# Mutating a minibinder against calmodulin

The surface our binder covers lies in the C-terminal lobe of calmodulin, the calcium sensor of eukaryotic cells. It is a hydrophobic hollow between helices, rimmed with acidic side chains. We start with a 65-residue, three-helix minibinder and make each round's mutations in the running best.

Target sequence: MVDELTPAQVDEFKEAFSLFDKDSDGTITNKELGTVMRSLGQNPTEAELQDMINEIDTDGNGTIDFSEFLTIMAQKIKDRDSEELREVFRVFDKDGDGSISIEELRHLITNLGERVTEEELEEMVGEADLDGDGQVNYEEFEAMLTSHSD

Starting binder: PSRRRREIRLFRFMRLILRLFEQELREVERSGEDEEEERMWRRVIRRVRRSRLFRRLRRVYRRSQ

Co-folded model of the target and the binder:
């Protein structure tokens, strides 16, 4: 999970963390977590912050080190990205049944003005259609768009 | 080989999906009423374009031309 952060993201997070690491001991207080996250464009609720603190601060010492902070940020970004992709999928899943049919895709693509034959579209969808049902469900949609595997 | 043909098809499909995303972004931009949705579409489009899979498939596609 933390491994999914880019070096540029880690540098950005370190910079923000360091502004609140006043003793330069590699930690921030629990009170500062929300402020650091908001400086990075996040907007956690108080309930979310308390849940994060409870999960991370198992010894109750009231502080968070940078590694723990990176774990929190990686999970938040993953959750945001997943939620956004679900919202995008809903735009194309007009009947709300959890799948986008080849017919729906054909209609959308025709409206783009693309010249794609029915056969070509069926072949393309077949590359994404993991369970072979002739539709693209959310899991297949997500895997196609976010996969880093070869 | 059939693997390369499958990769070209997948790239073409991902490109069509991106064009659909771009059309949705243009519609949200035209309305001007929801800047948060606008930012969401931009993030999703950028994420797909920068993914390792998309970039690898694009290279395969370009070499086949």
């Amino acid at each position: 999970m933390v491994d999914e952060l880019t070096p540029a993201q880690v540098d950005e997070f370190k910079e923000a963390f360091s502004l609140f690491d006043k003793d330069s001991d590699g930690t921030i207080t629990n009170k500062e977590l929300g402020t650091v996250m908001r400086s990075l464009g996040q907007n956690p609720t108080e309930a979310e912050l308390q849940d994060m603190i409870n999960e991370i601060d198992t010894d109750g010492n009231g502080t968070i080190d940078f590694s723990e902070f990176l774990t929190i940020m990686a999970q938040k970004i993953k959750d945001r990205d997943s939620e956004e992709l679900r919202e995008v999928f809903r735009v194309f899943d007009k009947d709300g049944d959890g799948s986008i049919s080849i017919e729906e895709l054909r209609h959308l693509i025709t409206n783009l003005g693309e010249r794609v034959t029915e056969e070509e579209l069926e072949e393309m969808v077949g590359e994404a259609d993991l369970d072979g049902d002739g539709q693209v469900n959310y899991e297949e949609f997500e895997a196609m768009l976010t996969s880093h595997s070869d | 080989p059939s693997r390369r043909r499958r990769e070209i098809r997948l790239f073409r499909f991902m490109r069509l999906i991106l064009r659909l995303f771009e059309q949705e972004l243009r519609e949200v931009e035209r309305s001007g009423e929801d800047e948060e949705e606008e930012r969401m579409w931009r993030r999703v489009i950028r994420r797909v374009r920068r993914s390792r899979l998309f970039r690898r498939l694009r290279r395969v596609y370009r070499r086949s031309q």

Every structure here is computed, and so is every verdict on whether binding improves, worsens or holds; nothing is measured.

## Round 1: R6K, R9K and R43Y

With R6K, R9K and R43Y, predicted affinity falls sharply. In the starting binder, Arg6 lies against the target's Glu127, while Arg9 and Arg43 form salt bridges to its Glu127 and Glu84. The lysines keep their charge and the tyrosine has none, but the variant cannot be placed reliably, and we cannot single out a cause.

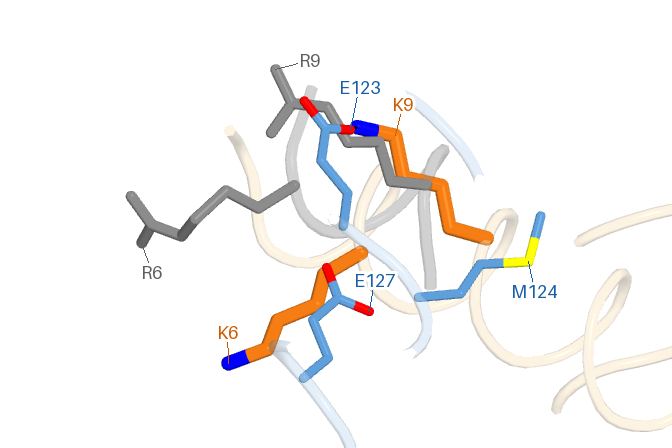
R9K and R6K near the target's Glu123, Met124 and Glu127, with old side chains gray, new ones orange and target residues blue. Dashes in these pictures mark polar contacts in a single prediction; the discussion ignores those that don't recur across predictions.

## Round 2: R52Y

R52Y is expected to give a weaker binder. The original arginine, in the third helix, only grazes the target's His148. With tyrosine the binding mode becomes uncertain, which so slight a contact does not explain.

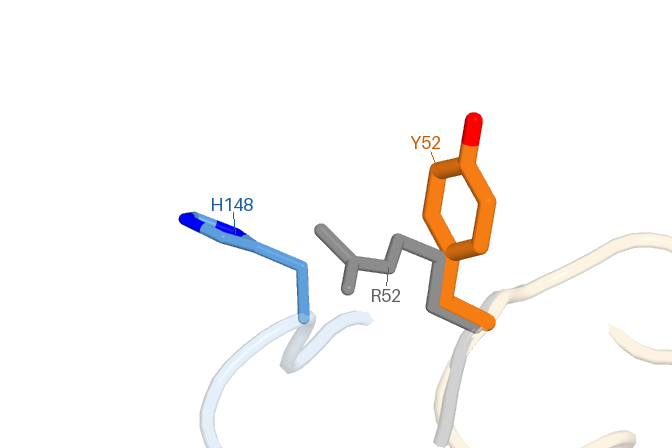
R52Y, overlaid on the earlier pose, beside the target's His148.

## Round 3: V48L

V48L brings a steep fall in predicted affinity. The second helix's valine rests on the target's Leu145. Leucine is also hydrophobic but reaches farther, and no dependable pose emerges, so space here may be tight.

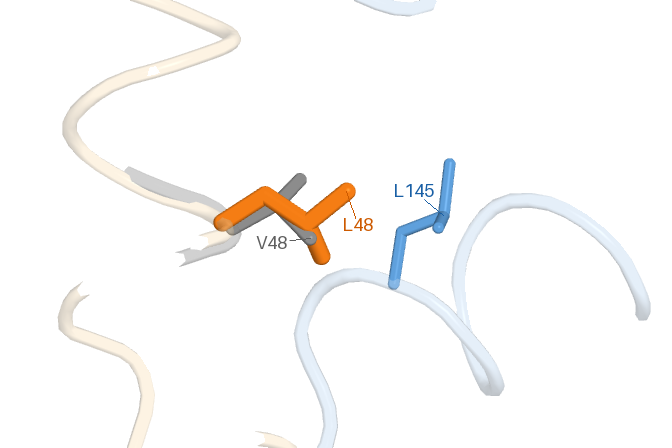
V48L, overlaid on the earlier pose, beside the target's Leu145.

## Round 4: E24D

After E24D, we expect a much weaker binder. The glutamate, in the first helix, lies against the target's Val91. Aspartate keeps the charge but leaves the complex poorly defined. Perhaps the longer chain covers the valine while holding its charge clear.

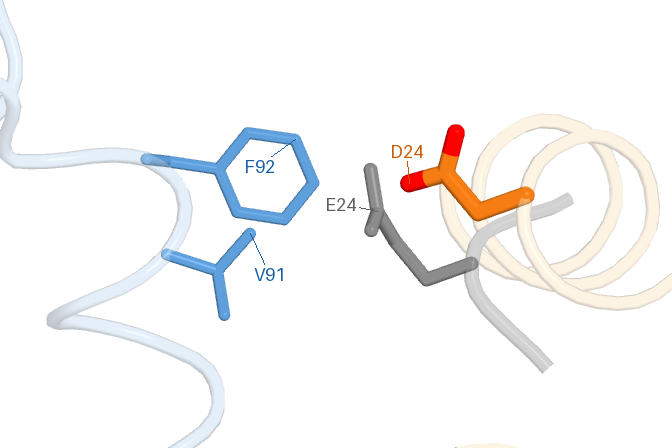
E24D with the target's Val91 and Phe92.

## Round 5: F21Q

Predicted affinity drops heavily with F21Q. The binder's phenylalanine nestles among the target's Val88, Phe92, Phe141 and Leu145. Glutamine yields no trustworthy pose, plausibly because burying a polar amide without hydrogen-bond partners is costly.

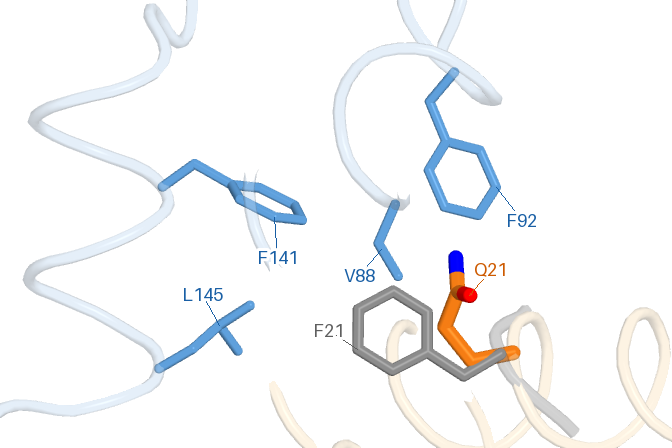
F21Q, overlaid on the earlier pose, among the target's Val88, Phe92, Phe141 and Leu145.

## Round 6: R9K, F13A, Q23Y and R56M

Together, R9K, F13A, Q23Y and R56M are expected to weaken binding. The binder's Phe13 fills a pocket lined by the target's Leu105, Met124, Val125, Ala128 and Met144, which alanine could hardly fill. That is a likely cause, but the other mutations also alter residues touching the target, and the new pose is uncertain.

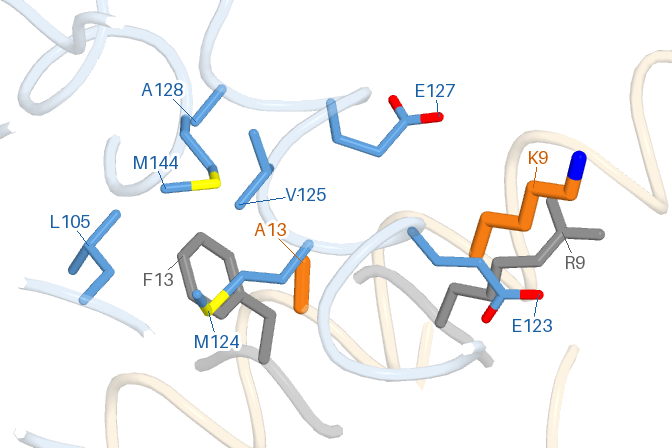
F13A and R9K with target residues including Leu105, Met124, Glu127 and Met144.

## Round 7: R12M, L20K and Q23P

R12M, L20K and Q23P send predicted affinity far down, and no clear pose remains. Methionine cannot keep the binder's Arg12 salt bridge to the target's Glu120. Lysine brings charge to where leucine met the target's Phe92, Leu108 and Leu112, and proline tends to break helices. Any of these could be responsible.

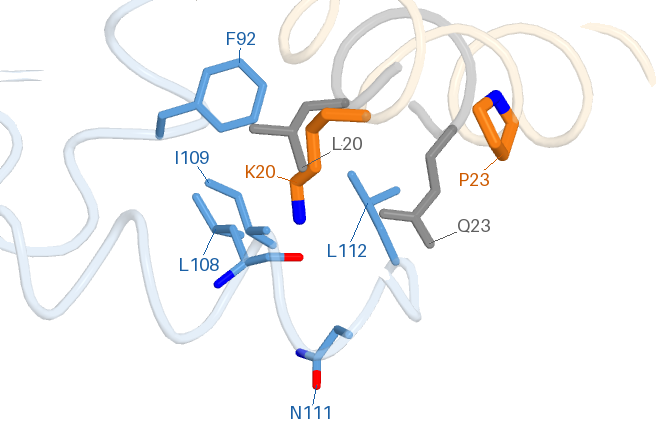
L20K and Q23P, overlaid on the earlier pose, near the target's Phe92, Leu108 and Leu112.

## Round 8: L18V, E37L and M40I

With L18V, E37L and M40I, predicted affinity rises, and all three enter the running best. Binder position 18 stays off the target. Leu37 brushes the target's Glu87, while Ile40 keeps methionine's contact with Glu84 but leaves Glu87. Elsewhere, the binder's Ile17 reaches the target's Phe141, and its Val44 reaches Glu84. Closer packing or less acidity near the rim might help, though no mutation is isolated.

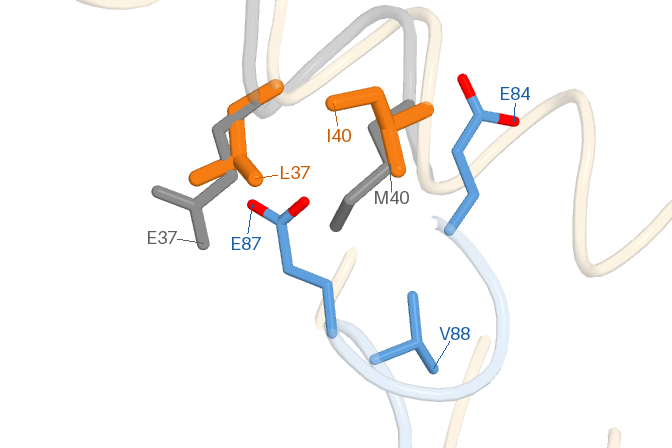
M40I and E37L near the target's Glu84, Glu87 and Val88.

## Round 9: Q23L, I40R and R56H

Q23L, I40R and R56H make for a far weaker predicted binder. The outgoing glutamine touches the target's Leu112, the isoleucine its Glu84, and the arginine just skims its tail. Leucine beside leucine and arginine beside glutamate sound like good matches, yet no reliable pose results, and the old contacts do not say why.

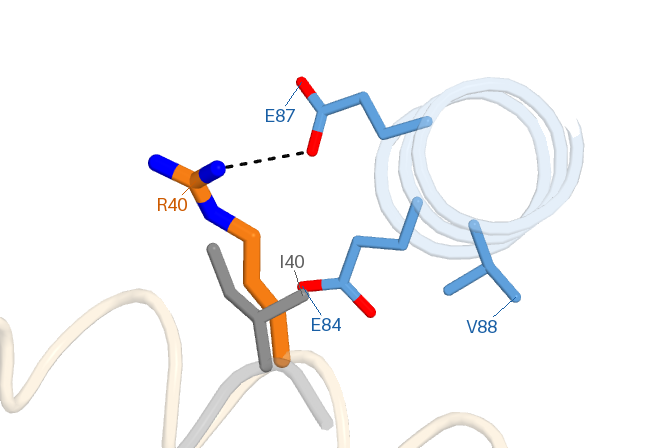
I40R near the target's Glu84, Glu87 and Val88.

## Round 10: Q23E

Q23E lowers predicted affinity. Both side chains lie against the target's Leu112, so the contacts offer no explanation. One possibility is that a negative charge is unwelcome on this acidic protein.

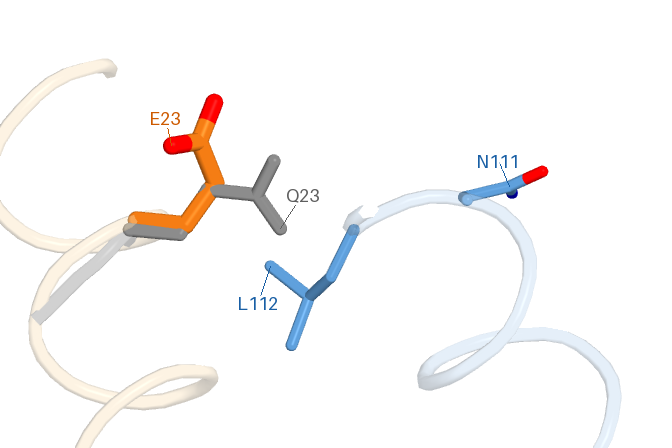
Q23E beside the target's Asn111 and Leu112.

## Round 11: R43E

For R43E, the predicted fall in affinity is large. The binder's arginine pairs with the target's Glu84, despite sitting near its Arg80. Glutamate reverses both relationships, and the pose becomes doubtful. Round 1 also removed this arginine, so its salt bridge probably outweighs the nearby repulsion.

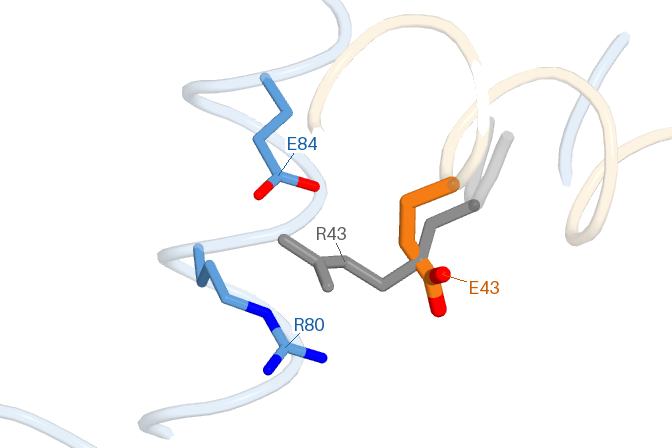
R43E with the target's Arg80 and Glu84.

## Round 12: R9A

R9A is expected to be a stronger binder and becomes the running best. Alanine still touches the target's Glu123 but gives up the bridge to Glu127. The binder's Arg5 now pairs with Glu123, while its Leu16 loses contact with the target's Glu114. A small, helix-friendly residue may free a neighbour to make a better pairing.

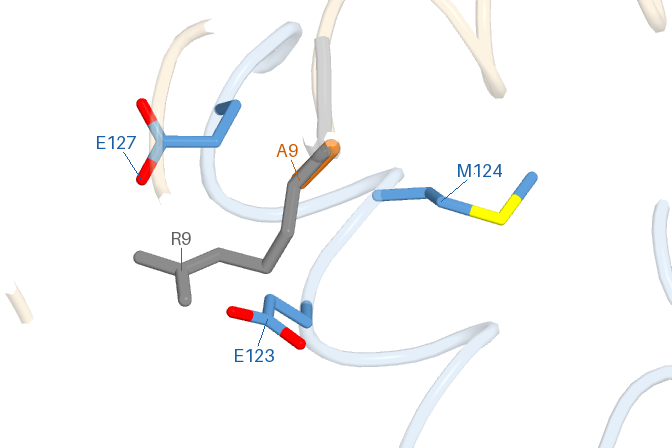
R9A near the target's Glu123, Met124 and Glu127.

## Round 13: L53R

Predicted affinity rises with L53R, and we keep it. Leucine rested on the target's Met144; arginine hydrogen-bonds to the backbone of Ala143 and Met144 and lies against Ser147. It may be capping exposed carbonyls near that helix's end. Packing also shifts, with the binder's Phe13 gaining the target's Leu105 and Val125 and losing Phe141.

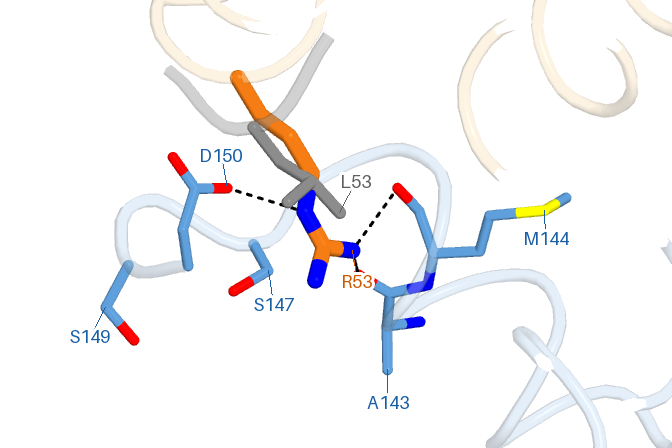
L53R near the target's Ala143, Met144, Ser147 and Asp150.

## Round 14: V60I

V60I leaves predicted affinity about level and is not kept. Neither side chain on this part of the third helix holds a lasting contact with calmodulin. The binder's Arg19 slips off the target's Leu112, apparently at little cost.

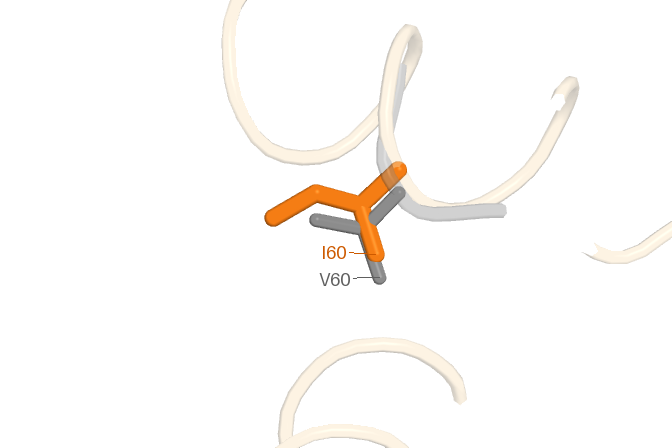
V60I, with no target residue near enough to draw.

## Round 15: R5K, M14W and R19Y

Combining R5K, M14W and R19Y is expected to weaken binding greatly. The lysine loses the salt bridge to the target's Glu123, and the tyrosine trades the bridge to Glu114 for a hydrogen bond. Tryptophan exchanges the target's Leu145 for Phe141, and the binder's Phe13 loses the target's Met144. Lost charge pairs and crowding could both contribute.

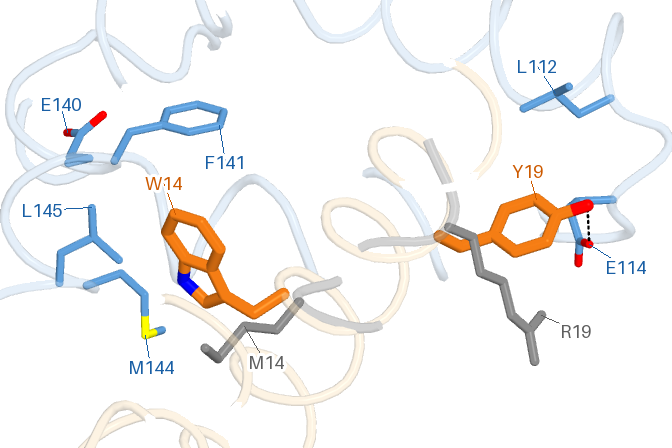
M14W and R19Y with target residues including Glu114, Phe141, Met144 and Leu145.

## Round 16: R12Q, F21L and I40F

Under R12Q, F21L and I40F, predicted affinity plunges. Glutamine stays on the target's Met124 but loses the Glu120 salt bridge. Leucine keeps the target's Val88 and Phe92, giving up Phe141 and Leu145, and the new phenylalanine adds a contact with Val88. We cannot divide the blame, although both rounds that replace the binder's Arg12 fare badly.

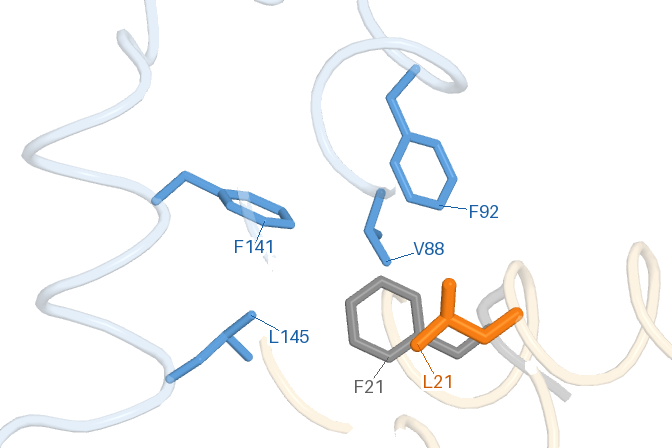
F21L among the target's Val88, Phe92, Phe141 and Leu145.

## Round 17: R52P

R52P makes little difference to predicted affinity, so the running best stands. Proline touches the target's His148, where arginine now has no persistent contact. It may be tolerated because it begins a helix. Given round 2, this position seems not to need arginine, yet does not accept everything.

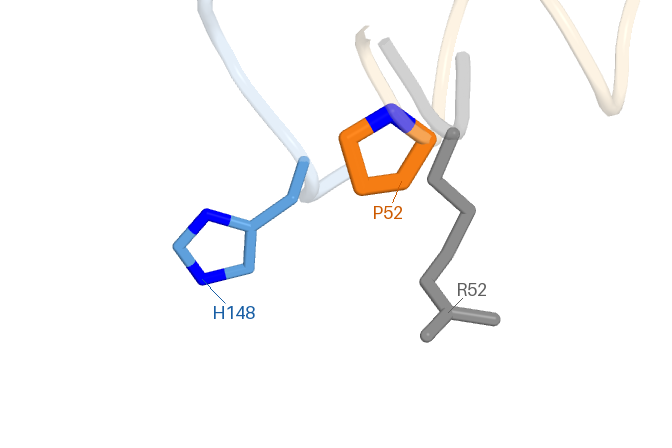
R52P beside the target's His148.

## Round 18: F21M, R47L, R50Q and S51N

F21M, R47L, R50Q and S51N yield a stronger predicted binder, and all are carried forward. Methionine keeps the target's Val88 and Phe92 and loses Phe141 and Leu145, just as leucine did, so those losses alone probably do not explain round 16.

The binder's Leu47 gives up a salt bridge and hydrogen bond to the target's Asp81, but lies against Asp81 and Thr146. Its Gln50 stays clear of calmodulin. Where serine grazed the target's Leu145, the loop's Asn51 hydrogen-bonds to the backbone of Thr146 and Ser147. These bonds may help, but the credit belongs to the set.

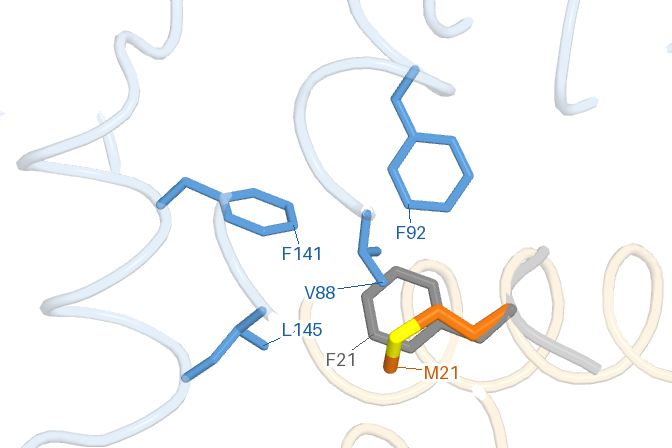
F21M among the target's Val88, Phe92, Phe141 and Leu145.

## Round 19: F13Y

With F13Y, predicted affinity falls. Tyrosine meets the same target residues as phenylalanine: Leu105, Met124, Val125, Ala128, Val136 and Met144. The likely penalty is burying a hydroxyl in that oily pocket.

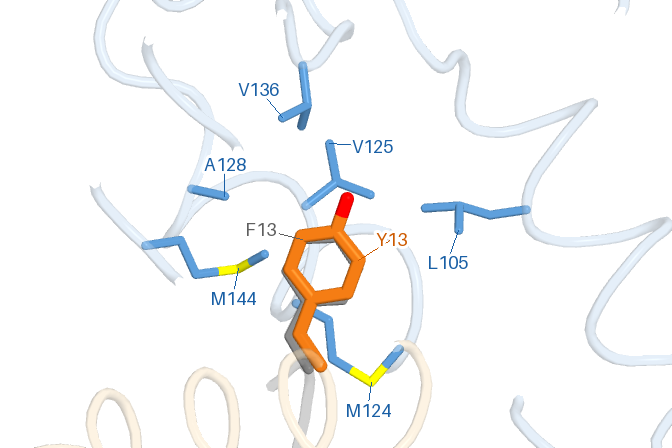
F13Y among the target's Leu105, Met124, Val125, Ala128, Val136 and Met144.

## The resulting design

The best design comes from round 18 and carries L18V, E37L, M40I, R9A, L53R, F21M, R47L, R50Q and S51N. It has a confidently modelled interface and is expected to bind far more strongly than the start.

Final binder: PSRRRREIALFRFMRLIVRLMEQELREVERSGEDEELERIWRRVIRLVRQNRRFRRLRRVYRRSQ

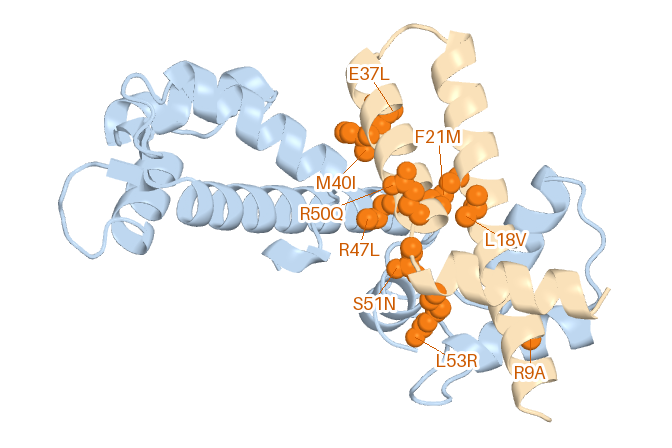
The final complex, with calmodulin pale blue, the binder pale orange and side chains that differ from the start as orange spheres.

## What calmodulin wants

The predictions favor a well-fitted nonpolar core. On the binder, that means phenylalanine at 13, a hydrophobic residue such as methionine at 21, and compact valine at 48, supported by Met14, Ile17 and Leu20. At the edge, they prefer glutamine to glutamate at 23, and glutamate to aspartate at 24.

Around the rim, they favor binder arginines at 5, 12, 19 and 43, facing the target's Glu123, Glu120, Glu114 and Glu84, though only 43 was changed alone. Not every salt bridge is needed: alanine does better at binder position 9. Near the target's C-terminus, they favor hydrogen-bond donors that reach its backbone, namely the binder's Arg53 and possibly Asn51.

They argue against polar groups in the pockets, extra bulk at binder position 48, and new negative charge facing calmodulin's acidic rim.